# Reading a nanobody's interface with a RelE/ParE toxin

The surface this nanobody covers is a stretch of strands and loops, where a hydrophobic patch of leucine, valine and isoleucines lies among many arginines and a few glutamates. It belongs to a RelE/ParE family toxin of a type II toxin-antitoxin system from Actinomycetes.

Target sequence: MSYQVEFTSAAAKQIRKLQRPVRERLLDAIEDLQDDPRPHGARKLVGEAIAWRIRVGDYRVIYEVVDESLVVTVIRAAHRREVYR

Starting nanobody sequence: QLQLVESGGGLVQAGGSLRLSCTASGSTYGMGWFRQGPGKEREFVAYIILGFDRTYYADSVKGRFTISRDNAKNTLYLQMNSLKSEDTAVYYCAANDDDDDDGKDVWGKGTRVTVSS

This is the structural model for those sequences.
Amino acid sequence: MSYQVEFTSAAAKQIRKLQRPVRERLLDAIEDLQDDPRPHGARKLVGEAIAWRIRVGDYRVIYEVVDESLVVTVIRAAHRREVYR
Amino acid sequence: QLQLVESGGGLVQAGGSLRLSCTASGSTYGMGWFRQGPGKEREFVAYIILGFDRTYYADSVKGRFTISRDNAKNTLYLQMNSLKSEDTAVYYCAANDDDDDDGKDVWGKGTRVTVSS
């Protein structure tokens, strides 16, 4: 069994707002996390932090991995230069 | 370049409280606190993913420490209550740099917290 991918409501909303070519690229990369949630180029956020990040062009996808339940939860999908609030 | 400046460390009696602050000079995906006690490895304390109030805590501090952020001031806080001697450490603020995509976290210089019995 591969990992199940979930989206927070915020992440789903961010993805829906994207232009179709960008959205398709992000969803393809996120789908690949089902088979390998820590692909080459994935990075833990800050030290022993629980969340992970992958890059897709100028976009960043932040997600959590729970190996015990085989779940990947996408928390954020946004352009690298977006100002955080 | 993203810079982080911590403050708020000091000497406090066991059972007491302190609030640490960390001001960031730029944008980040998230910010957190780590600590290193005498003769120990640096360990995770707390982290917040900005914009979504998703917070994470080490088991050793859950229920006693609270991480928060003032977005207008670009300042991260760590409220530490019910302090124990085991909490004695240099506390470091850390953040992910938007412009440094290849894994370089930004770290502050640290602020010392000493908990006396």

Every structure and outcome here is computed, and none comes from measurement. Numbering runs sequentially along each chain, without an antibody scheme. Residues belong to the binder unless marked as the target's.

## Glutamate in place of Ile49, asparagine in place of Asp101

Ile49 rests against target Ile62 and Ile75, while Asp101 forms salt bridges with target Arg55, Arg60 and Arg80. What happens when the first gains a charge and the second loses one?

The variant underperforms the starting design in silico and has no reliable pose. Burying a carboxylate and giving up salt bridges could each be costly.

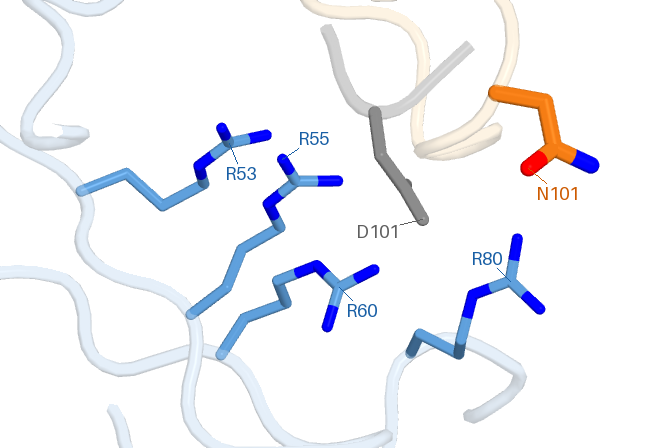
Asparagine (orange) in place of Asp101 (gray), overlaid on the earlier pose, with target Arg55, Arg60 and Arg80 (blue). Only one of the repeated predictions is pictured each time, with dashes for its possible hydrogen bonds; the discussion ignores those that don't recur across predictions.

## Phenylalanine in place of both Tyr56 and Asp98

Tyr56 touches target Ile50 and hydrogen-bonds to target Glu64, whereas Asp98 only grazes target Arg80 and Tyr84. Do nonpolar rings suit these positions?

The predicted effect is negative. The pose is uncertain, but phenylalanine lacks the hydroxyl that can bond to target Glu64, which may matter.

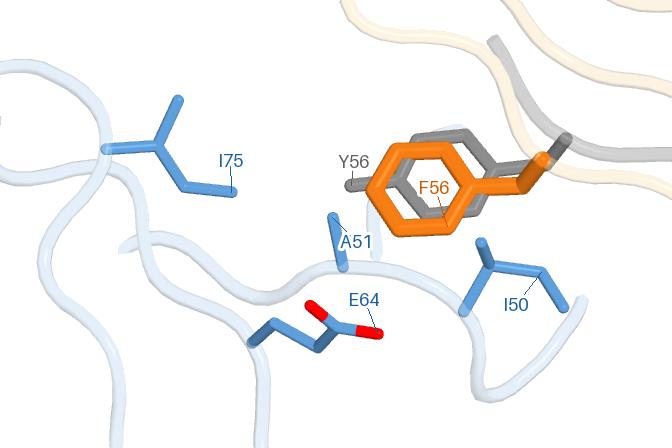
Phenylalanine in place of Tyr56, with target Ile50 and Glu64.

## Tryptophan in place of Ile49, aspartate in place of Asn96

Ile49 meets target Ile62 and Ile75, and Asn96 lies against target Leu45. How does this hydrophobic patch take a bulky ring and an acid?

By the model, the variant is less likely to bind, and it cannot be placed with confidence. Tryptophan may crowd the patch, and aspartate may be poorly solvated beside leucine.

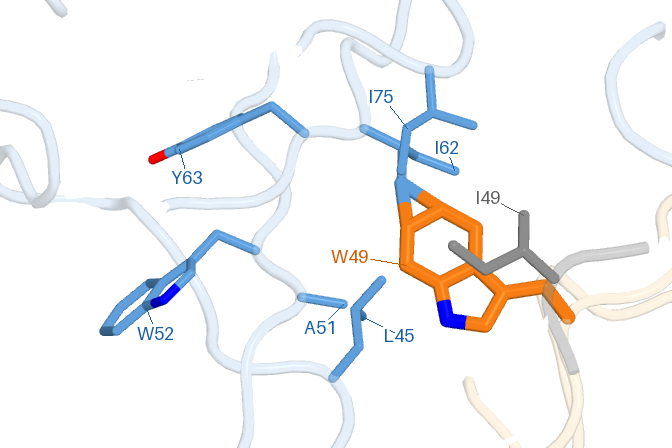
Tryptophan in place of Ile49, with target Leu45, Ile62 and Ile75.

## Tryptophan in place of both Tyr47 and Ala94

Tyr47 covers target Leu45 and Val46, and Ala94 just reaches that valine. What do larger side chains do here?

The result is inferior by the score, with no dependable pose. The jump from alanine to tryptophan perhaps demands more room than exists.

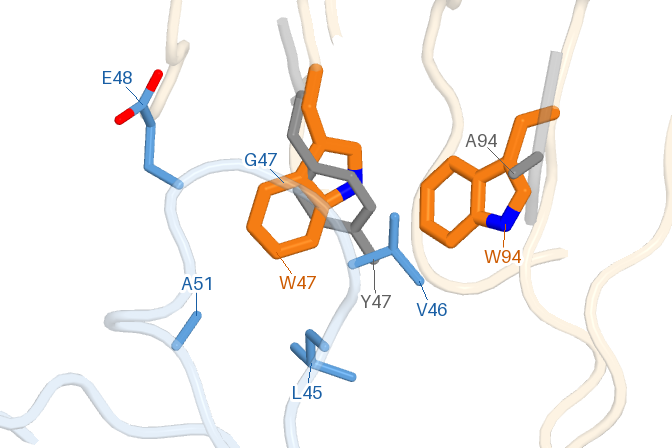
Tryptophans in place of Tyr47 and Ala94, with target Leu45 and Val46.

## Lysine in place of Arg54, tyrosine in place of Asp101

Arg54 pairs with target Glu64 and leans on target Ile75, while Asp101 faces the target's arginines. Can a shorter base and a neutral ring stand in for them?

This pair underperforms in silico and leaves the pose unresolved. Lysine keeps the charge but changes the geometry, and tyrosine cannot form salt bridges, so either could contribute.

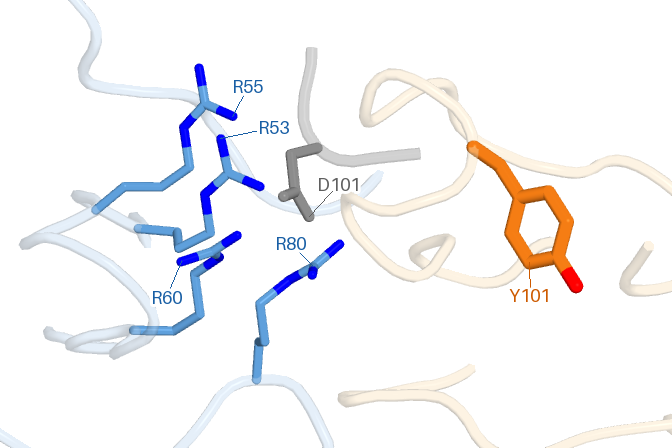
Tyrosine in place of Asp101, overlaid on the earlier pose, with target Arg55, Arg60 and Arg80.

## Asparagine in place of both Tyr29 and Asp105

Tyr29 nestles against target Arg53, Arg60 and Ile62, hydrogen-bonding to Arg60. Asp105 pairs with target Arg43 and touches target Val46. How do small neutral amides compare?

Binding is predicted to be less likely, and no trustworthy pose emerges. Asparagine presumably cannot cover the surface that the tyrosine ring does, though both substitutions may play a part.

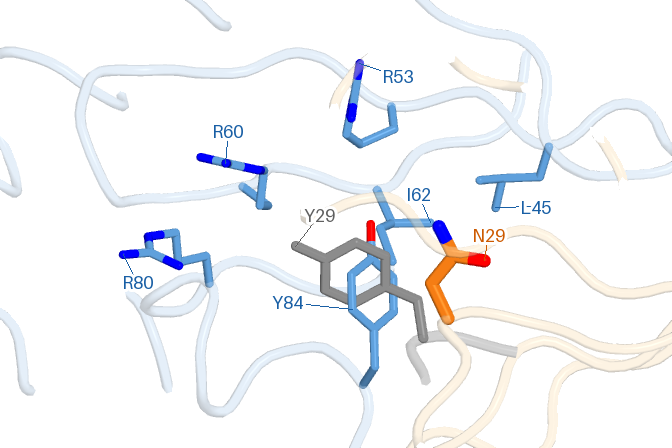
Asparagine in place of Tyr29, with target Arg53, Arg60 and Ile62.

## Tryptophan in place of Tyr47, isoleucine in place of Asp98

Tyr47 sits on target Leu45 and Val46, and Asp98 skims target Arg80 and Tyr84. Does extra hydrophobic surface change anything?

The variant is about level by the score, so the start remains the best design so far. Trp47 keeps target Val46 and Ile98 meets target Tyr84, but Ile49 loses target Ile75. Gains and losses may cancel. The tolerance of Trp47 here suggests that Trp94 is the trouble in the earlier pairing.

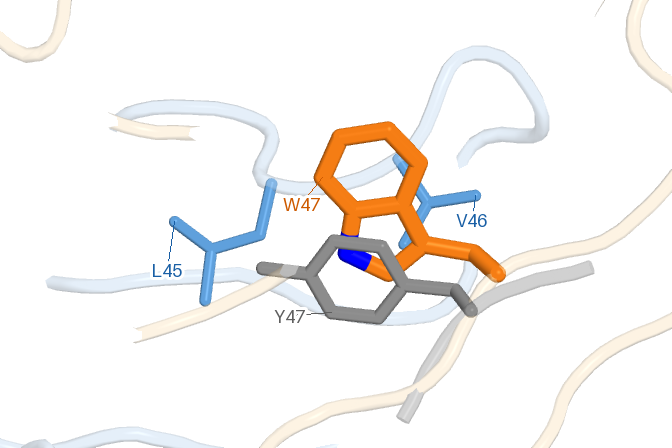
Tryptophan in place of Tyr47, with target Leu45 and Val46.

## Serine in place of Thr28, aspartate in place of Asn96

Thr28 hardly reaches target Tyr84, and Asn96 rests on target Leu45. What follows from removing a methyl group and adding a charge?

The computed effect is negative, without a credible pose. Both trials containing Asp96 fall behind, hinting that an acid suits this hydrophobic neighborhood poorly, although neither isolates it.

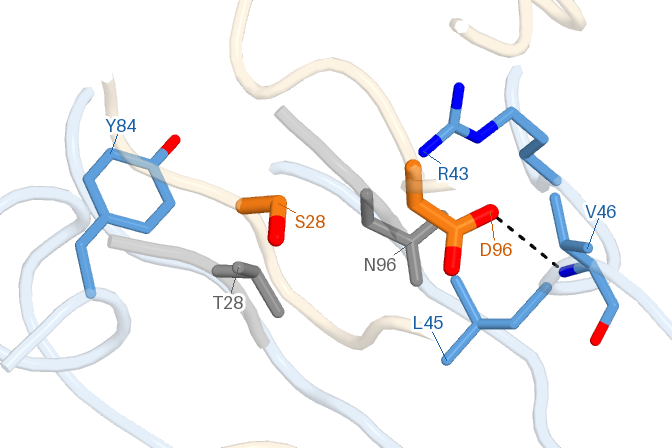
Aspartate in place of Asn96 and serine in place of Thr28, with target Leu45 and Tyr84.

## Valine in place of Leu50, phenylalanine in place of Asp105

Leu50 contacts target Tyr84, while Asp105 forms a salt bridge with target Arg43 beside target Val46. What comes of shortening one and making the other aromatic?

This variant outperforms the start in silico, and both substitutions carry forward. Val50 still touches target Tyr84 and adds a backbone hydrogen bond to target Arg76, whereas Phe105 only brushes target Leu45 and Val46. Elsewhere, Ser27 bonds to the backbone of target Arg80, and Phe44 takes over from Phe34 against target Val46. A shift in seating may outweigh the lost salt bridge.

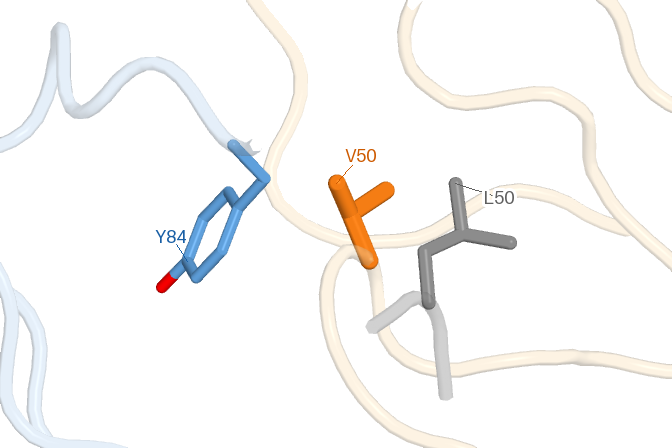
Valine in place of Leu50, with target Tyr84.

## Glutamine in place of both Asp98 and Phe105

Asp98 now lies against target Arg80, and Phe105 makes glancing contact with target Leu45 and Val46. Does a neutral polar side chain serve at both sites?

The variant is far inferior by the score to the best design so far and has no settled pose. Losing an acid near arginines may hurt, but the earlier Ile98 variant is tolerated, so position 105 is also suspect.

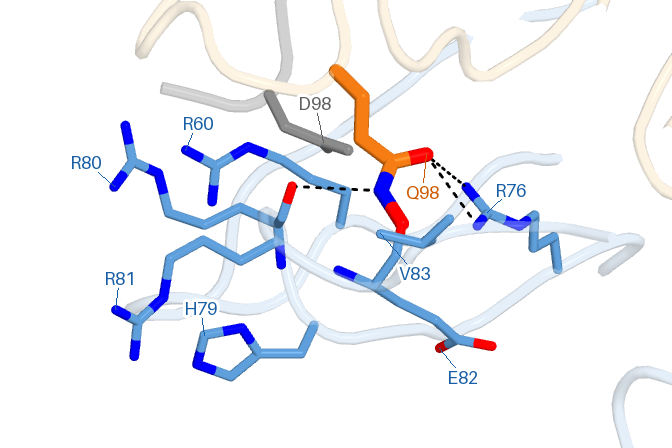
Glutamine in place of Asp98, with target Arg60, Arg80 and Arg81.

## Glutamate in place of Tyr29, aspartate in place of Phe105

Tyr29 lies against target Arg53, Arg60 and Ile62, with Phe105 at the edge of target Leu45 and Val46. How does an arginine-rich surface receive more acids?

By the model, binding becomes far less likely, and the pose is undetermined. Complementary charge apparently cannot make up for the missing rings.

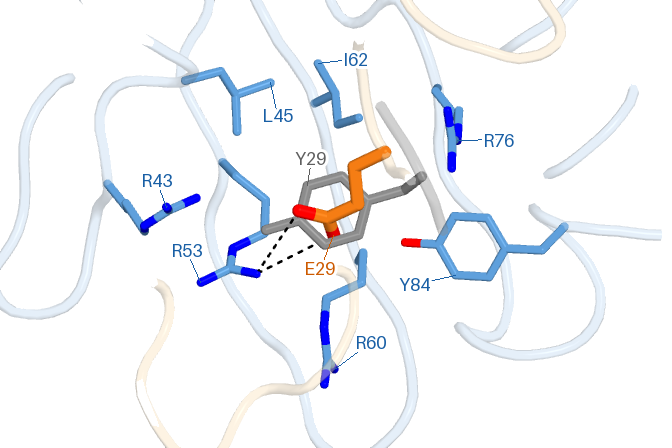
Glutamate in place of Tyr29, with target Arg53, Arg60 and Ile62.

## Isoleucine in place of Val50, glycine in place of Phe52

Val50 engages target Arg76 and Tyr84, and Phe52 touches both as well as target Ala10. What if the first grows and the second loses its side chain?

The predicted effect is strongly positive, making this the best design so far. Ile50 keeps the valine's contacts, and Gly52 scarcely meets target Ile75. Gly51 gains a backbone hydrogen bond to target Gln14 and Tyr29 reaches target Leu45 and Arg76, though Ser27 loses its bond. Glycine may let the loop settle closer, but the credit belongs to the pair.

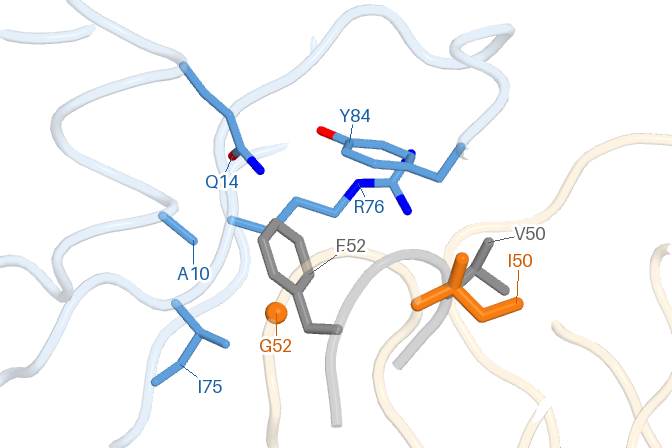
Glycine in place of Phe52 and isoleucine in place of Val50, with target Gln14, Arg76 and Tyr84.

## Arginine in place of Tyr29, valine in place of Ile50

Tyr29 now spans target Leu45, Arg53, Arg60, Ile62 and Arg76, while Ile50 holds target Arg76 and Tyr84. How do a long cation and a return to valine fare?

They underperform by a wide margin in silico. Arg29 keeps target Ile62 but sits close to target Arg53 and Arg60, which probably repel it. Val50 retains only a faint touch on target Arg76.

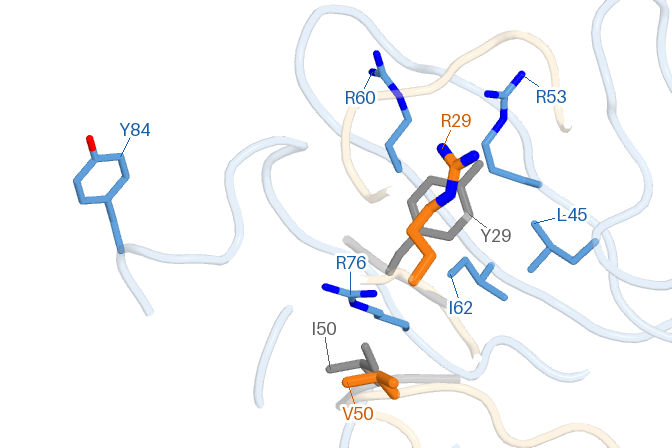
Arginine in place of Tyr29 and valine in place of Ile50, with target Arg53, Arg60 and Arg76.

## Tyrosine in place of Ser27, valine in place of Tyr56

Ser27 skirts the target loop from Arg80 to Val83. Tyr56 contacts target Ala49 and Ala51 and hydrogen-bonds to target Glu64. What results from adding one tyrosine and removing another?

The outcome is much inferior by the score, with no reliable placement. Valine cannot supply that hydrogen bond, and Tyr27 might crowd the loop.

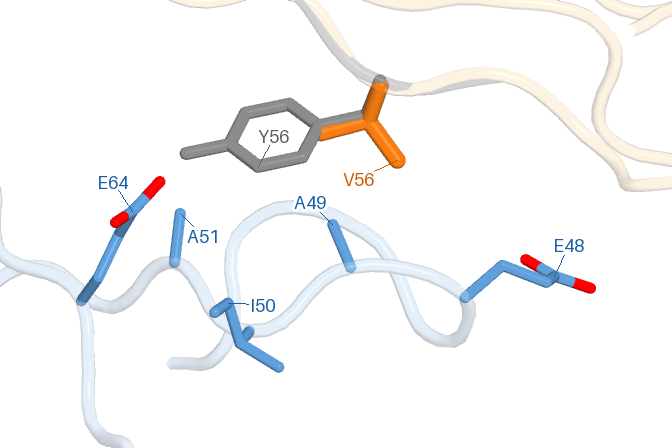
Valine in place of Tyr56, overlaid on the earlier pose, with target Ala49, Ala51 and Glu64.

## Phenylalanine in place of Tyr29, leucine in place of Ile49

Both old residues touch target Leu45, Ile62 and Arg76. Tyr29 also meets target Arg53 and Arg60, and Ile49 meets target Ile75. Do a hydroxyl and a branch point matter?

The modelled effect is strongly negative. Phe29 contacts target Leu45, Ile62 and Tyr84 but leaves the arginines, Leu49 keeps only the target's isoleucines, and Gly51 loses its bond to target Gln14. The fit seems to depend on exact shape and polarity.

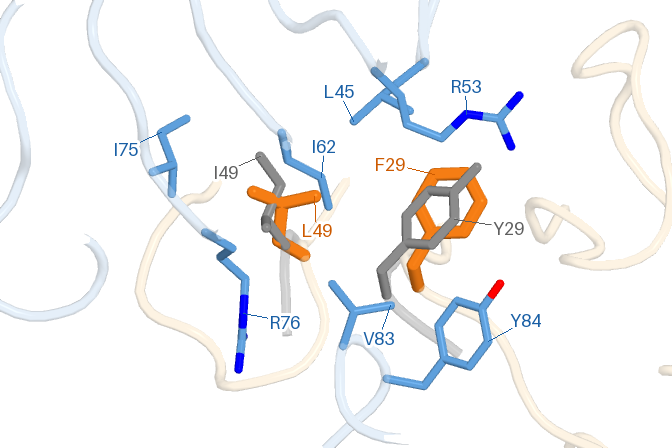
Phenylalanine in place of Tyr29 and leucine in place of Ile49, with target Leu45, Ile62 and Ile75.

## Aspartate in place of Thr28, alanine in place of Phe105

Thr28 lightly touches target Arg76, as Phe105 does target Leu45 and Val46. What do an acid and a methyl group do at these margins?

The variant is far less likely to bind, by the model. Asp28 grazes target Arg76 and Ala105 target Val46, so local contacts explain little. Elsewhere, Tyr29, Phe44 and Tyr56 lose target Arg60, Val46 and Ala51 respectively, suggesting a wider shift.

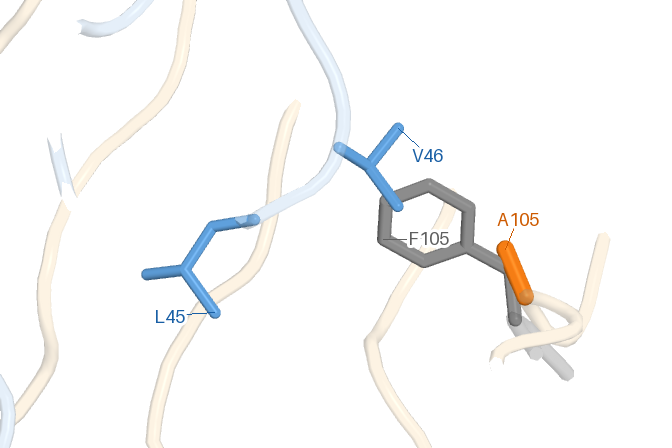
Alanine in place of Phe105, with target Leu45 and Val46.

## Isoleucine in place of Leu50, glycine in place of Phe52, phenylalanine in place of Asp105

The overall best design carries these three substitutions. It far outperforms the start in silico, and its interface is predicted with confidence.

Final sequence: QLQLVESGGGLVQAGGSLRLSCTASGSTYGMGWFRQGPGKEREFVAYIIIGGDRTYYADSVKGRFTISRDNAKNTLYLQMNSLKSEDTAVYYCAANDDDDDDGKFVWGKGTRVTVSS

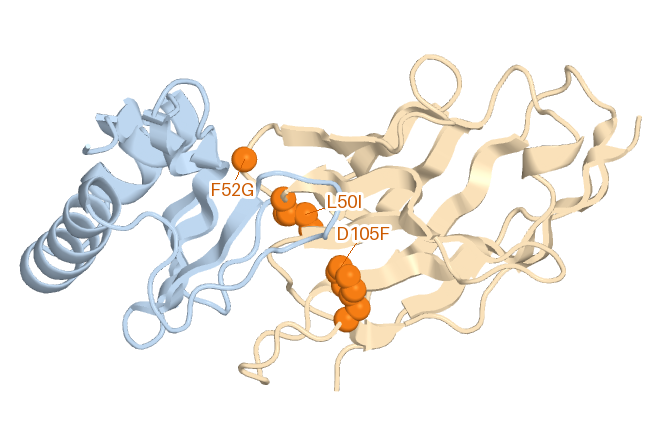
The final complex, with the target pale blue, the binder pale orange and side chains that differ from the start as orange spheres.

At the center of this surface, the predictions favor tyrosine at binder position 29, between the target's hydrophobic patch and its arginines, with isoleucine at 49. Aromatic residues at 44 and 47 cover target Val46. Isoleucine at 50 paired with glycine at 52 suits a loop that makes backbone hydrogen bonds to target Arg76 and Gln14.

Around that center, they favor complementary polar groups: Arg54 and Tyr56 for target Glu64, and aspartates at 98, 99 and 101 for target Arg55, Arg60, Arg80 and Arg81. Phenylalanine is favored at 105, although its slight contacts do not explain why.

The predictions disfavor variants that replace Tyr29, Ile49 or Tyr56, even conservatively, or that neutralize Asp101, put an acid at 96 or place tryptophan at 94. Because every trial changes two positions, each single-position preference remains an inference.